Mutations in a minibinder against a bacterial CheW-like domain-containing protein

Target sequence: MEEREGRTEEKISQVVCFMFADEQYAVDITSVKEVIHARKITPVPQMPDFTLGVINIRGNIIPVFDLRKKFGLEEKAFDNETKMIVVDVDEAQICFVVDEILDNVKIPASSVAPAPSVKMRIKRECIKGIGKLEDRMIIILDLRRLNESILEDIKALSFKE

Starting binder sequence: SKKLRQYQVETYFLYRLFHNPDDDFFNKILDDEDFENFEKKVDRYLRRLKKFLKETKEDSKDIRKLRRIYKKLKKLAKKVFKKRKKQ

A model of the two together, with the target as the first chain:
Amino acid sequence: MEEREGRTEEKISQVVCFMFADEQYAVDITSVKEVIHARKITPVPQMPDFTLGVINIRGNIIPVFDLRKKFGLEEKAFDNETKMIVVDVDEAQICFVVDEILDNVKIPASSVAPAPSVKMRIKRECIKGIGKLEDRMIIILDLRRLNESILEDIKALSFKE
Amino acid sequence: SKKLRQYQVETYFLYRLFHNPDDDFFNKILDDEDFENFEKKVDRYLRRLKKFLKETKEDSKDIRKLRRIYKKLKKLAKKVFKKRKKQ
Repeated sequence: MEEREGRTEEKISQVVCFMFADEQYAVDITSVKEVIHARKITPVPQMPDFTLGVINIRGNIIPVFDLRKKFGLEEKAFDNETKMIVVDVDEAQICFVVDEILDNVKIPASSVAPAPSVKMRIKRECIKGIGKLEDRMIIILDLRRLNESILEDIKALSFKE
Repeated sequence: SKKLRQYQVETYFLYRLFHNPDDDFFNKILDDEDFENFEKKVDRYLRRLKKFLKETKEDSKDIRKLRRIYKKLKKLAKKVFKKRKKQ
């Protein structure tokens, strides 16, 4: 237990950590509405191929995205560890599939570095920062930017009359 | 604008849901209680979107497309909700 010793208060972010494509990722815990076991996803036609479909949670029909497909990463079949994370982004709910939920982590601002200028496996604009905790490197997602990227892909689709 | 983009995302998504060729799509994913909740949310959303489209003074390609999709979505949703209530 560390007591305050008259130093400037350091901001601490609490994030939900998960595995995705053999790397650790995280989102702000305050954005997470639910974490559920993978369930049947009902396909919806004429959406980007990274859109797996929808799920129903008490009459909320929520789109489900496969971020592997969105970022062109290797695919993985669902297994017993596969989870779905429902997040709030502004006033919308979206869901994405993760390989495994790990833990909740408190990350001081001093432990968060900007995304490097070298090419990341996912779009740098969707990365809030890199949490470095001892031997863990945790890619913190920027959910607002991720949602905007998804919107641009949806807008690029043609609509049939 | 952020508000236009938000309406585009949700409207395009809802249109794809309702433009589904599977006539039984909503019966497969919603029980009666969940369907009622979904209908109320769609009705509220469509009212907000109508207000946004009425109040906007800009005449862009994006706004014109959103108006067109809104009209189609409203017609499709009404048909789906009416069909369910006859059952």

All structures and binding outcomes described here were predicted by computation, not measured.

The L30N variant's predicted affinity sank far below that of the starting design, the first incumbent. The binder's Leu30, in a loop, had rested against the target's Asn56 and Ile61, and with asparagine there the complex could not be modelled with confidence. A polar amide is probably a poor replacement for the leucine covering Ile61.

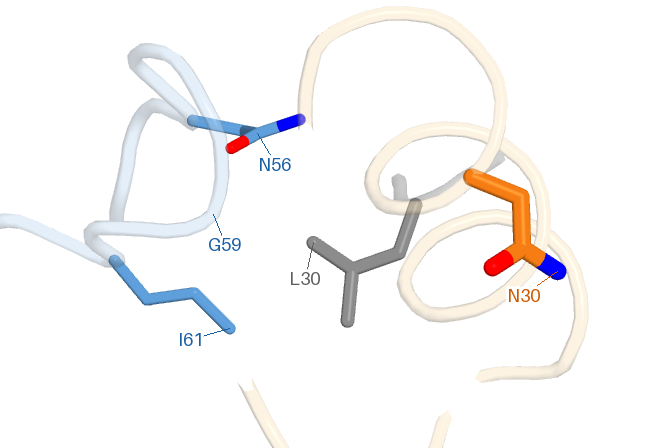
L30N, laid onto the earlier design's pose, beside the target's Asn56, Gly59 and Ile61, with the old side chain gray, the new one orange and target residues blue. Dashes in these pictures mark polar contacts in a single prediction; only those that persist from model to model count as bonds in the text.

Introducing F38M brought a steep decline in predicted binding. Phe38, on the binder's third helix, had also packed against the target's Ile61, which methionine only grazed. Methionine is hydrophobic too, so the loss suggested that the position needed the breadth and rigidity of a ring.

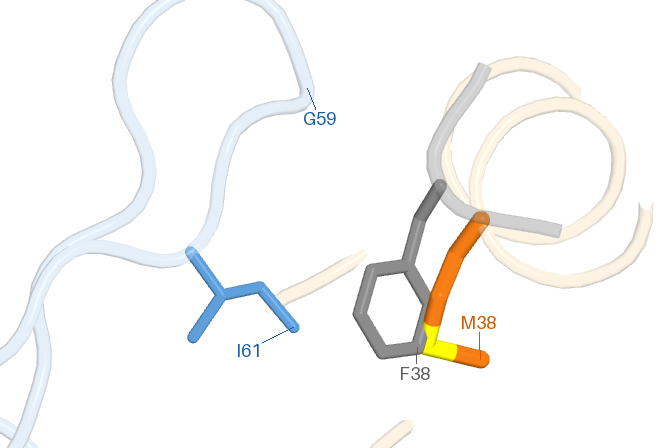
F38M with the target's Gly59 and Ile61.

The binder with D34H was predicted to underperform the incumbent by a wide margin. Asp34, on the third helix, had hydrogen-bonded to the target's Asn56 and the backbone of Gly59 while lying against Arg58 and Gly59. Histidine kept only the packing on Gly59, and the binder's Phe26 and Leu30 lost contact with the target's Ile61 and Asn56, respectively. The small carboxylate probably held this whole stretch in place.

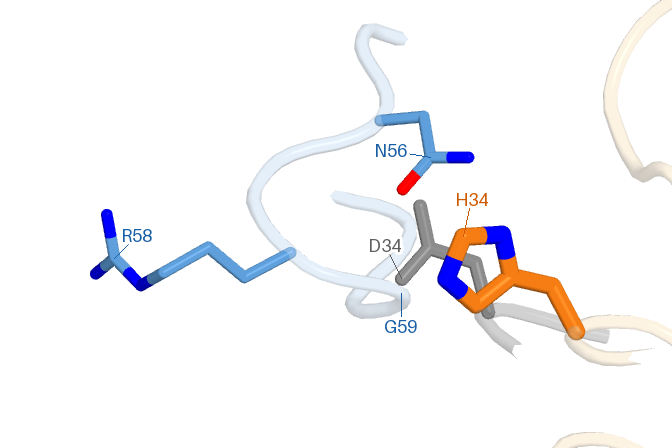
D34H with the target's Asn56, Arg58 and Gly59.

The D62Y variant's engagement with the target likely remained steady, and the starting design stayed the incumbent. Aspartate and tyrosine at this fourth-helix position both just brushed the target's Lys155. The binder's Lys65 lost its contact with the target's Phe159, at no evident cost.

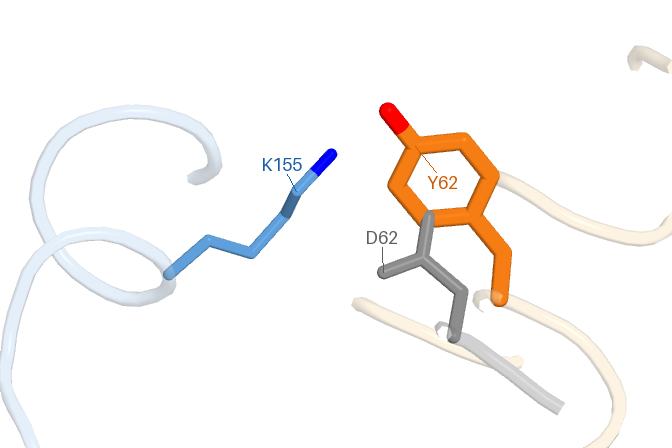
D62Y with the target's Lys155.

With R16M, the binder's modelled hold on the target tightened, and this variant became the incumbent. Arg16, on the first helix, had hydrogen-bonded to the target's Gln46, including its backbone, and packed against Gln46, Met47 and Phe159. Methionine gave up those bonds but kept the packing and extended it to Ser158. An uncharged, flexible chain may have settled more easily between the target's Met47 and Phe159.

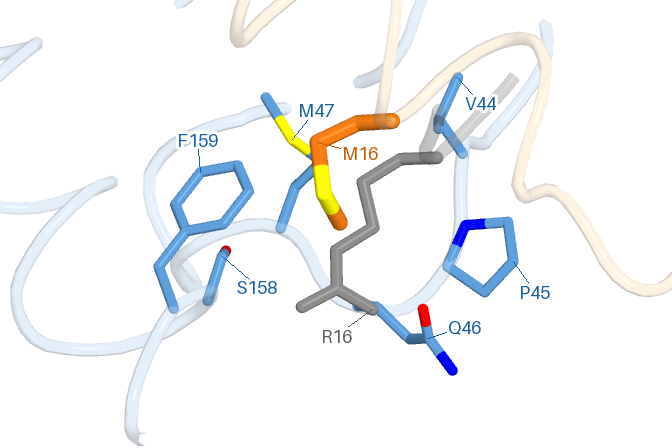
R16M with the target's Gln46, Met47, Ser158 and Phe159.

The predicted affinity of the variant combining F13Y, M16Y and F38H fell far below the incumbent's. No reliable binding arrangement emerged. Phe13, on the binder's first helix, had covered the target's Val54, Ile61 and Pro63, while Met16 lay against the target's Met47 and Phe38 against its Ile61. Each mutation brought a polar group to a largely nonpolar contact, but their individual costs could not be separated.

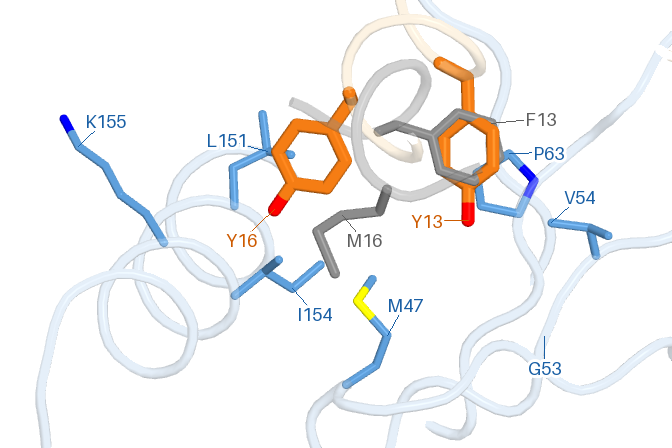
F13Y and M16Y with target residues including Met47, Val54, Pro63 and Ile154.

Introducing F25V produced a large drop in computed binding. Phe25, on the binder's second helix, had lain across Thr42 and Val44 in a target loop, whereas valine scarcely reached Thr42. Contacts also shifted along the first helix, where Tyr12 left the target's Leu151 and Lys155, and Lys2 gained a salt bridge to the target's Glu148. Valine was probably too short to support this side of the interface, and it is also less favorable in a helix.

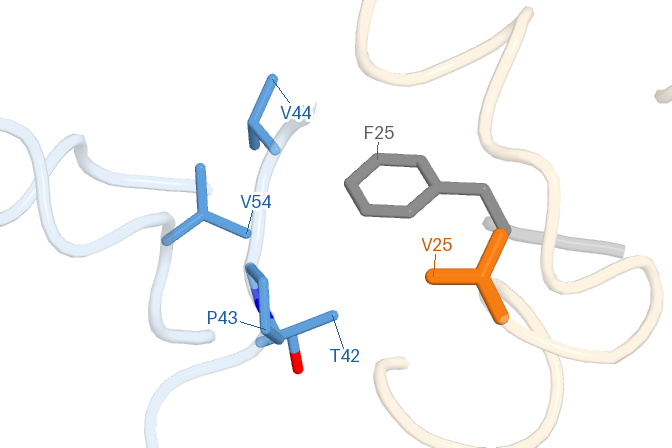
F25V with the target's Thr42, Pro43 and Val44.

The binder with F13D fell far short of the incumbent in predicted binding. Replacing the ring that covered the target's Val54, Ile61 and Pro63 was enough by itself to leave the placement of the binder uncertain. Aspartate would both leave that nonpolar surface unfilled and put a charge against it.

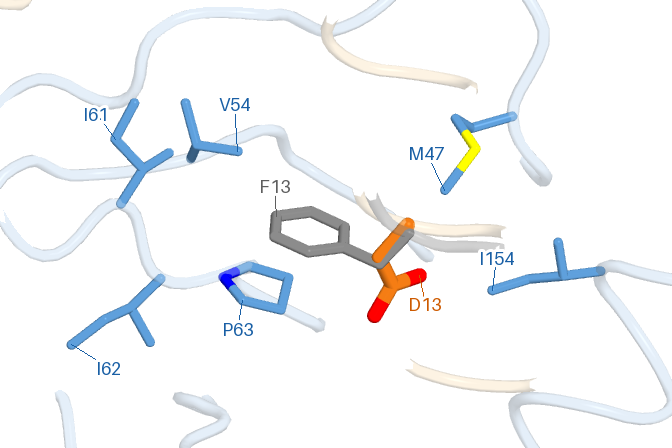
F13D with target residues including Met47, Val54, Ile61 and Pro63.

With Y12K, N20L and F25D together, engagement with the target likely faded. Tyr12, on the binder's first helix, had packed along the target's Leu151, Lys155 and Phe159. Lysine kept Phe159, touched Met47 and hydrogen-bonded to the backbone of Ser158. In the binder's following loop, Leu20 met the target's Thr42 where Asn20 had met Pro45, and Asp25 made no lasting contact. Losing the aromatic ring at position 25 fitted the F25V result, though any of these mutations could have contributed.

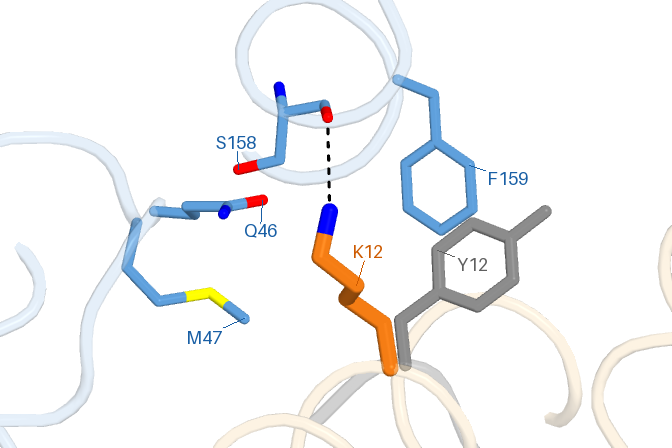
Y12K, with the old binder laid onto the new pose, beside the target's Gln46, Met47, Ser158 and Phe159.

With V9F, the binder's predicted grip on the target strengthened, and the mutation joined R16M in a new incumbent. Val9, on the first helix, had packed only against the target's Leu151. Phenylalanine reached Phe65 and Ile94 on the target's strands as well as Asn147, Ile150 and Leu151 on its helix, and the binder's Phe13 gained contact with the target's Met47. The ring appeared to fill a mostly hydrophobic pocket that valine had left open.

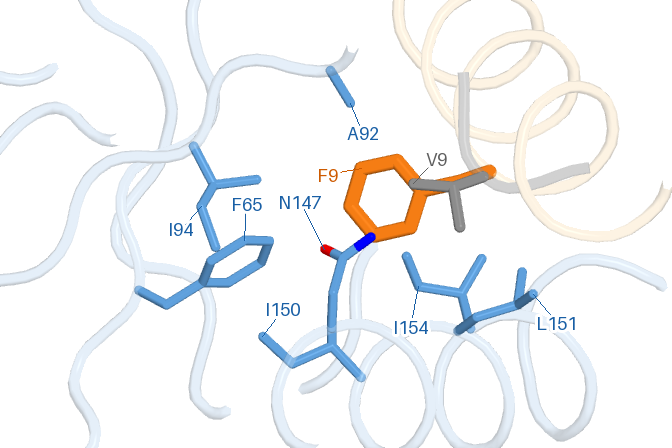
V9F with target residues including Phe65, Ile94, Asn147, Ile150 and Leu151.

The predicted affinity of the variant carrying N37R, K41R and K65R rose above the incumbent's, and all three mutations were carried forward. On the binder's third helix, Arg37 skimmed the target's Arg58 and Gly59, little more than asparagine had done, and Arg41 packed against the target's Asn60 where lysine had hydrogen-bonded. On the fourth helix, Arg65 kept the contact with the target's Phe159 but came near the like charge of Lys155. Farther off, the binder's Arg5 took over a salt bridge to the target's Asp90 from Lys2, and its Gln6 met the target's Glu91. The contacts offered no clear explanation, and no single mutation could be credited.

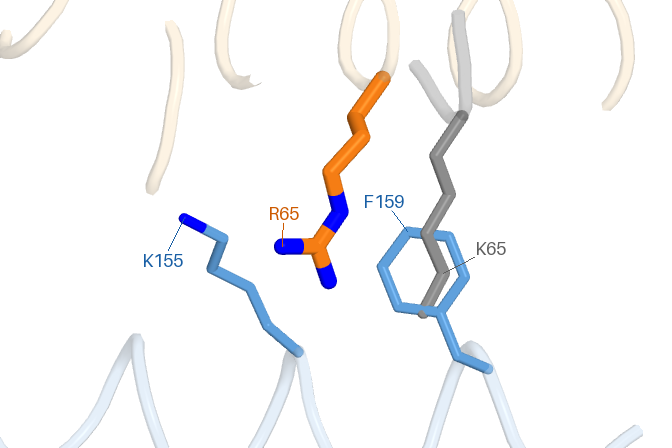
K65R with the target's Lys155 and Phe159.

Introducing R68E gave no real shift in predicted binding, and it was not kept. Arg68, on the binder's fourth helix, had only grazed the target's Phe159, and glutamate made no persistent contact. That the charge could be reversed suggested a position outside the working interface.

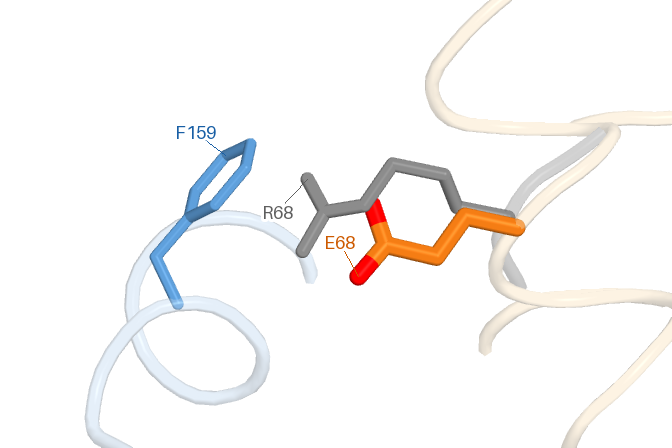
R68E with the target's Phe159.

The binder with M16R, R41K and R65K roughly matched the incumbent in predicted binding, and the incumbent stayed. All three restored starting residues. Arg16 hydrogen-bonded to the backbone of the target's Gln46 and packed against Gln46, Met47 and Phe159, losing methionine's contact with Ser158. Lys41 regained its hydrogen bond to the target's Asn60, and Lys65 stayed on the target's Phe159 without the close approach to Lys155. With Phe9 and Arg37 present, either these choices mattered little or their effects cancelled, which tempered the earlier case for Met16.

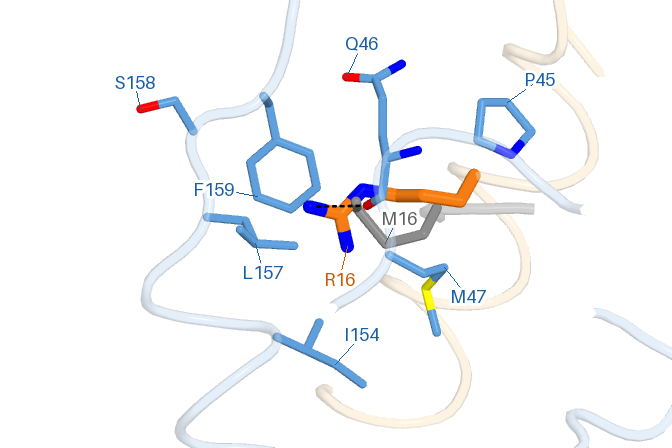
M16R with target residues including Gln46, Met47, Ser158 and Phe159.

With F13E, L30Y and D34L, engagement with the target likely weakened sharply. No dependable model of the complex was obtained. The variant put a charge where the binder's Phe13 had covered nonpolar surface, enlarged the residue resting on the target's Asn56 and Ile61, and removed the carboxylate that bonded to the target's Asn56 and Gly59. Each position had already proved sensitive alone, so the blame could not be assigned.

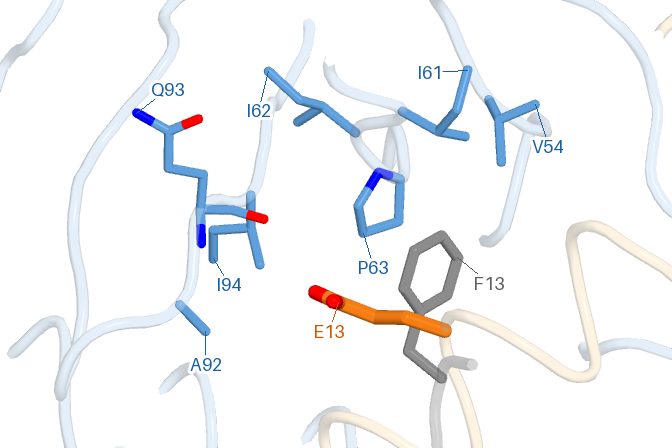
F13E with target residues including Val54, Ile61 and Pro63.

With F13N, D34A and R68H, the binder's computed hold on the target loosened greatly. Its position on the target was again unresolved. Asparagine offered little to replace Phe13's packing on the target's Met47, Val54, Ile61 and Pro63, and alanine could not make Asp34's side-chain hydrogen bonds. These seemed likelier causes than the change at the binder's position 68, which had tolerated glutamate.

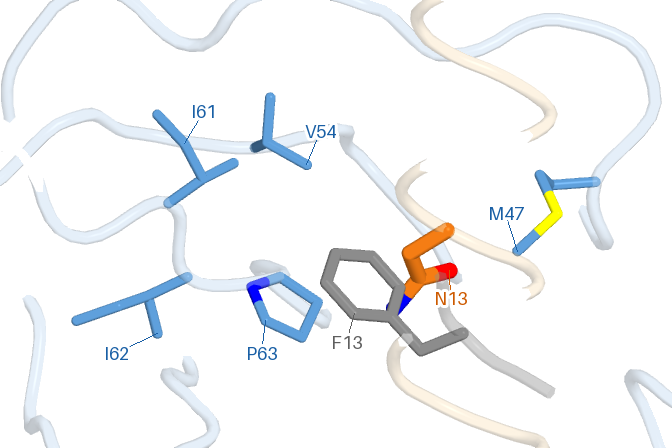
F13N with the target's Met47, Val54, Ile61, Ile62 and Pro63.

The L17W variant's affinity probably sank below the incumbent's. Leu17, on the binder's first helix, had packed against the target's Ile61, and tryptophan additionally reached Val44, Val54 and Pro63. Yet farther along that helix, Arg5 lost its salt bridge to the target's Asp90 and Gln6 left the target's Glu91. The large indole may have displaced the helix, so that broader local contact came with a poorer overall fit.

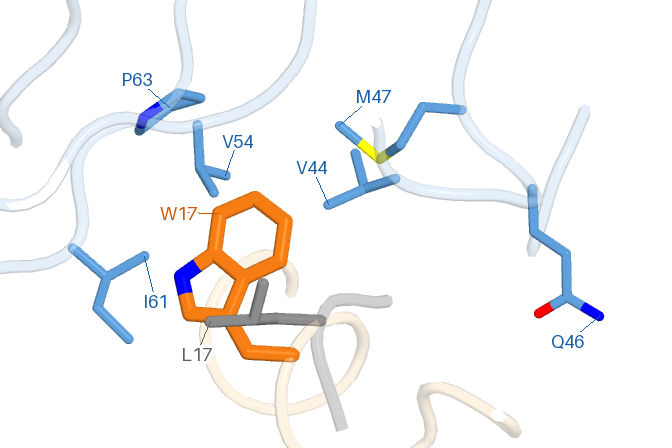
L17W with target residues including Val44, Val54, Ile61 and Pro63.

Introducing F13H, L30A and F38Y led to a large decline in predicted binding. His13 touched the target's Pro63 and Phe65 but lost Phe13's contacts with Met47, Val54 and Ile61. Ala30 hardly reached the target's Asn56 and left its Ile61, while Tyr38 kept Ile61 but lost Gly59. Thinner hydrophobic cover around the target's Ile61 was a plausible cause, although the mutations were not tested separately.

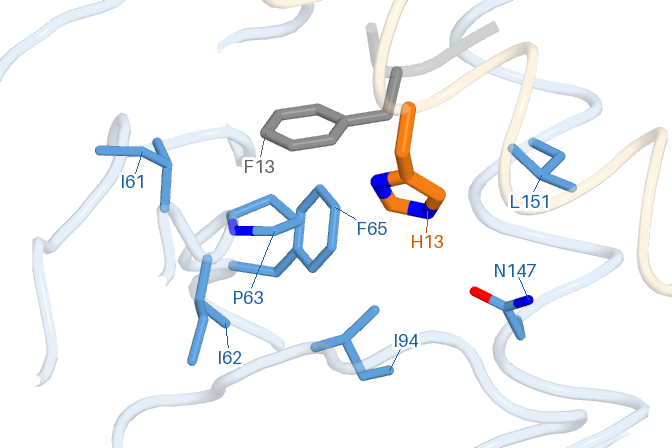
F13H with target residues including Ile61, Pro63 and Phe65.

The best design overall carried V9F, R16M, N37R, K41R and K65R. It was predicted to bind far better than the starting design, and its interface was modelled with confidence.

Final binder sequence: SKKLRQYQFETYFLYMLFHNPDDDFFNKILDDEDFERFEKRVDRYLRRLKKFLKETKEDSKDIRRLRRIYKKLKKLAKKVFKKRKKQ

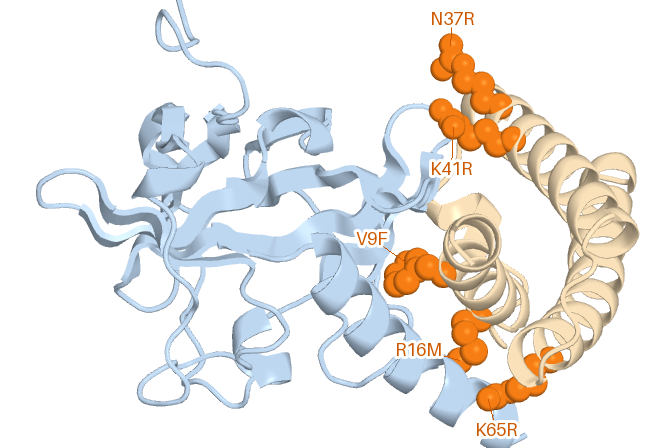
The final complex, with the target pale blue, the binder pale orange and the side chains that differ from the start shown as orange spheres.

The predictions favored a binder that covered the target's hydrophobic strands and the helix beside them with well-fitted nonpolar side chains. On the binder's first helix, that meant phenylalanine at position 9 for the pocket lined by the target's Phe65, Ile94, Ile150 and Leu151, and phenylalanine at 13 over the target's Met47, Val54, Ile61 and Pro63. The binder's Leu17, Leu30 and Phe38 closed around the target's Ile61, and its Phe25 covered the target's Thr42 and Val44. The polar contact most clearly favored was that of the binder's Asp34 with the target's Asn56 and Gly59 backbone.

Long side chains suited binder position 16, with methionine ahead of arginine in the one direct comparison. Positions 41 and 65 appeared to accept lysine or arginine, and 62 and 68 tolerated the changes tried. The predictions argued against polar or charged residues at 13, smaller or more polar ones at 25 and 30, loss of the aspartate at 34 or the phenylalanine at 38, and the bulk of tryptophan at 17.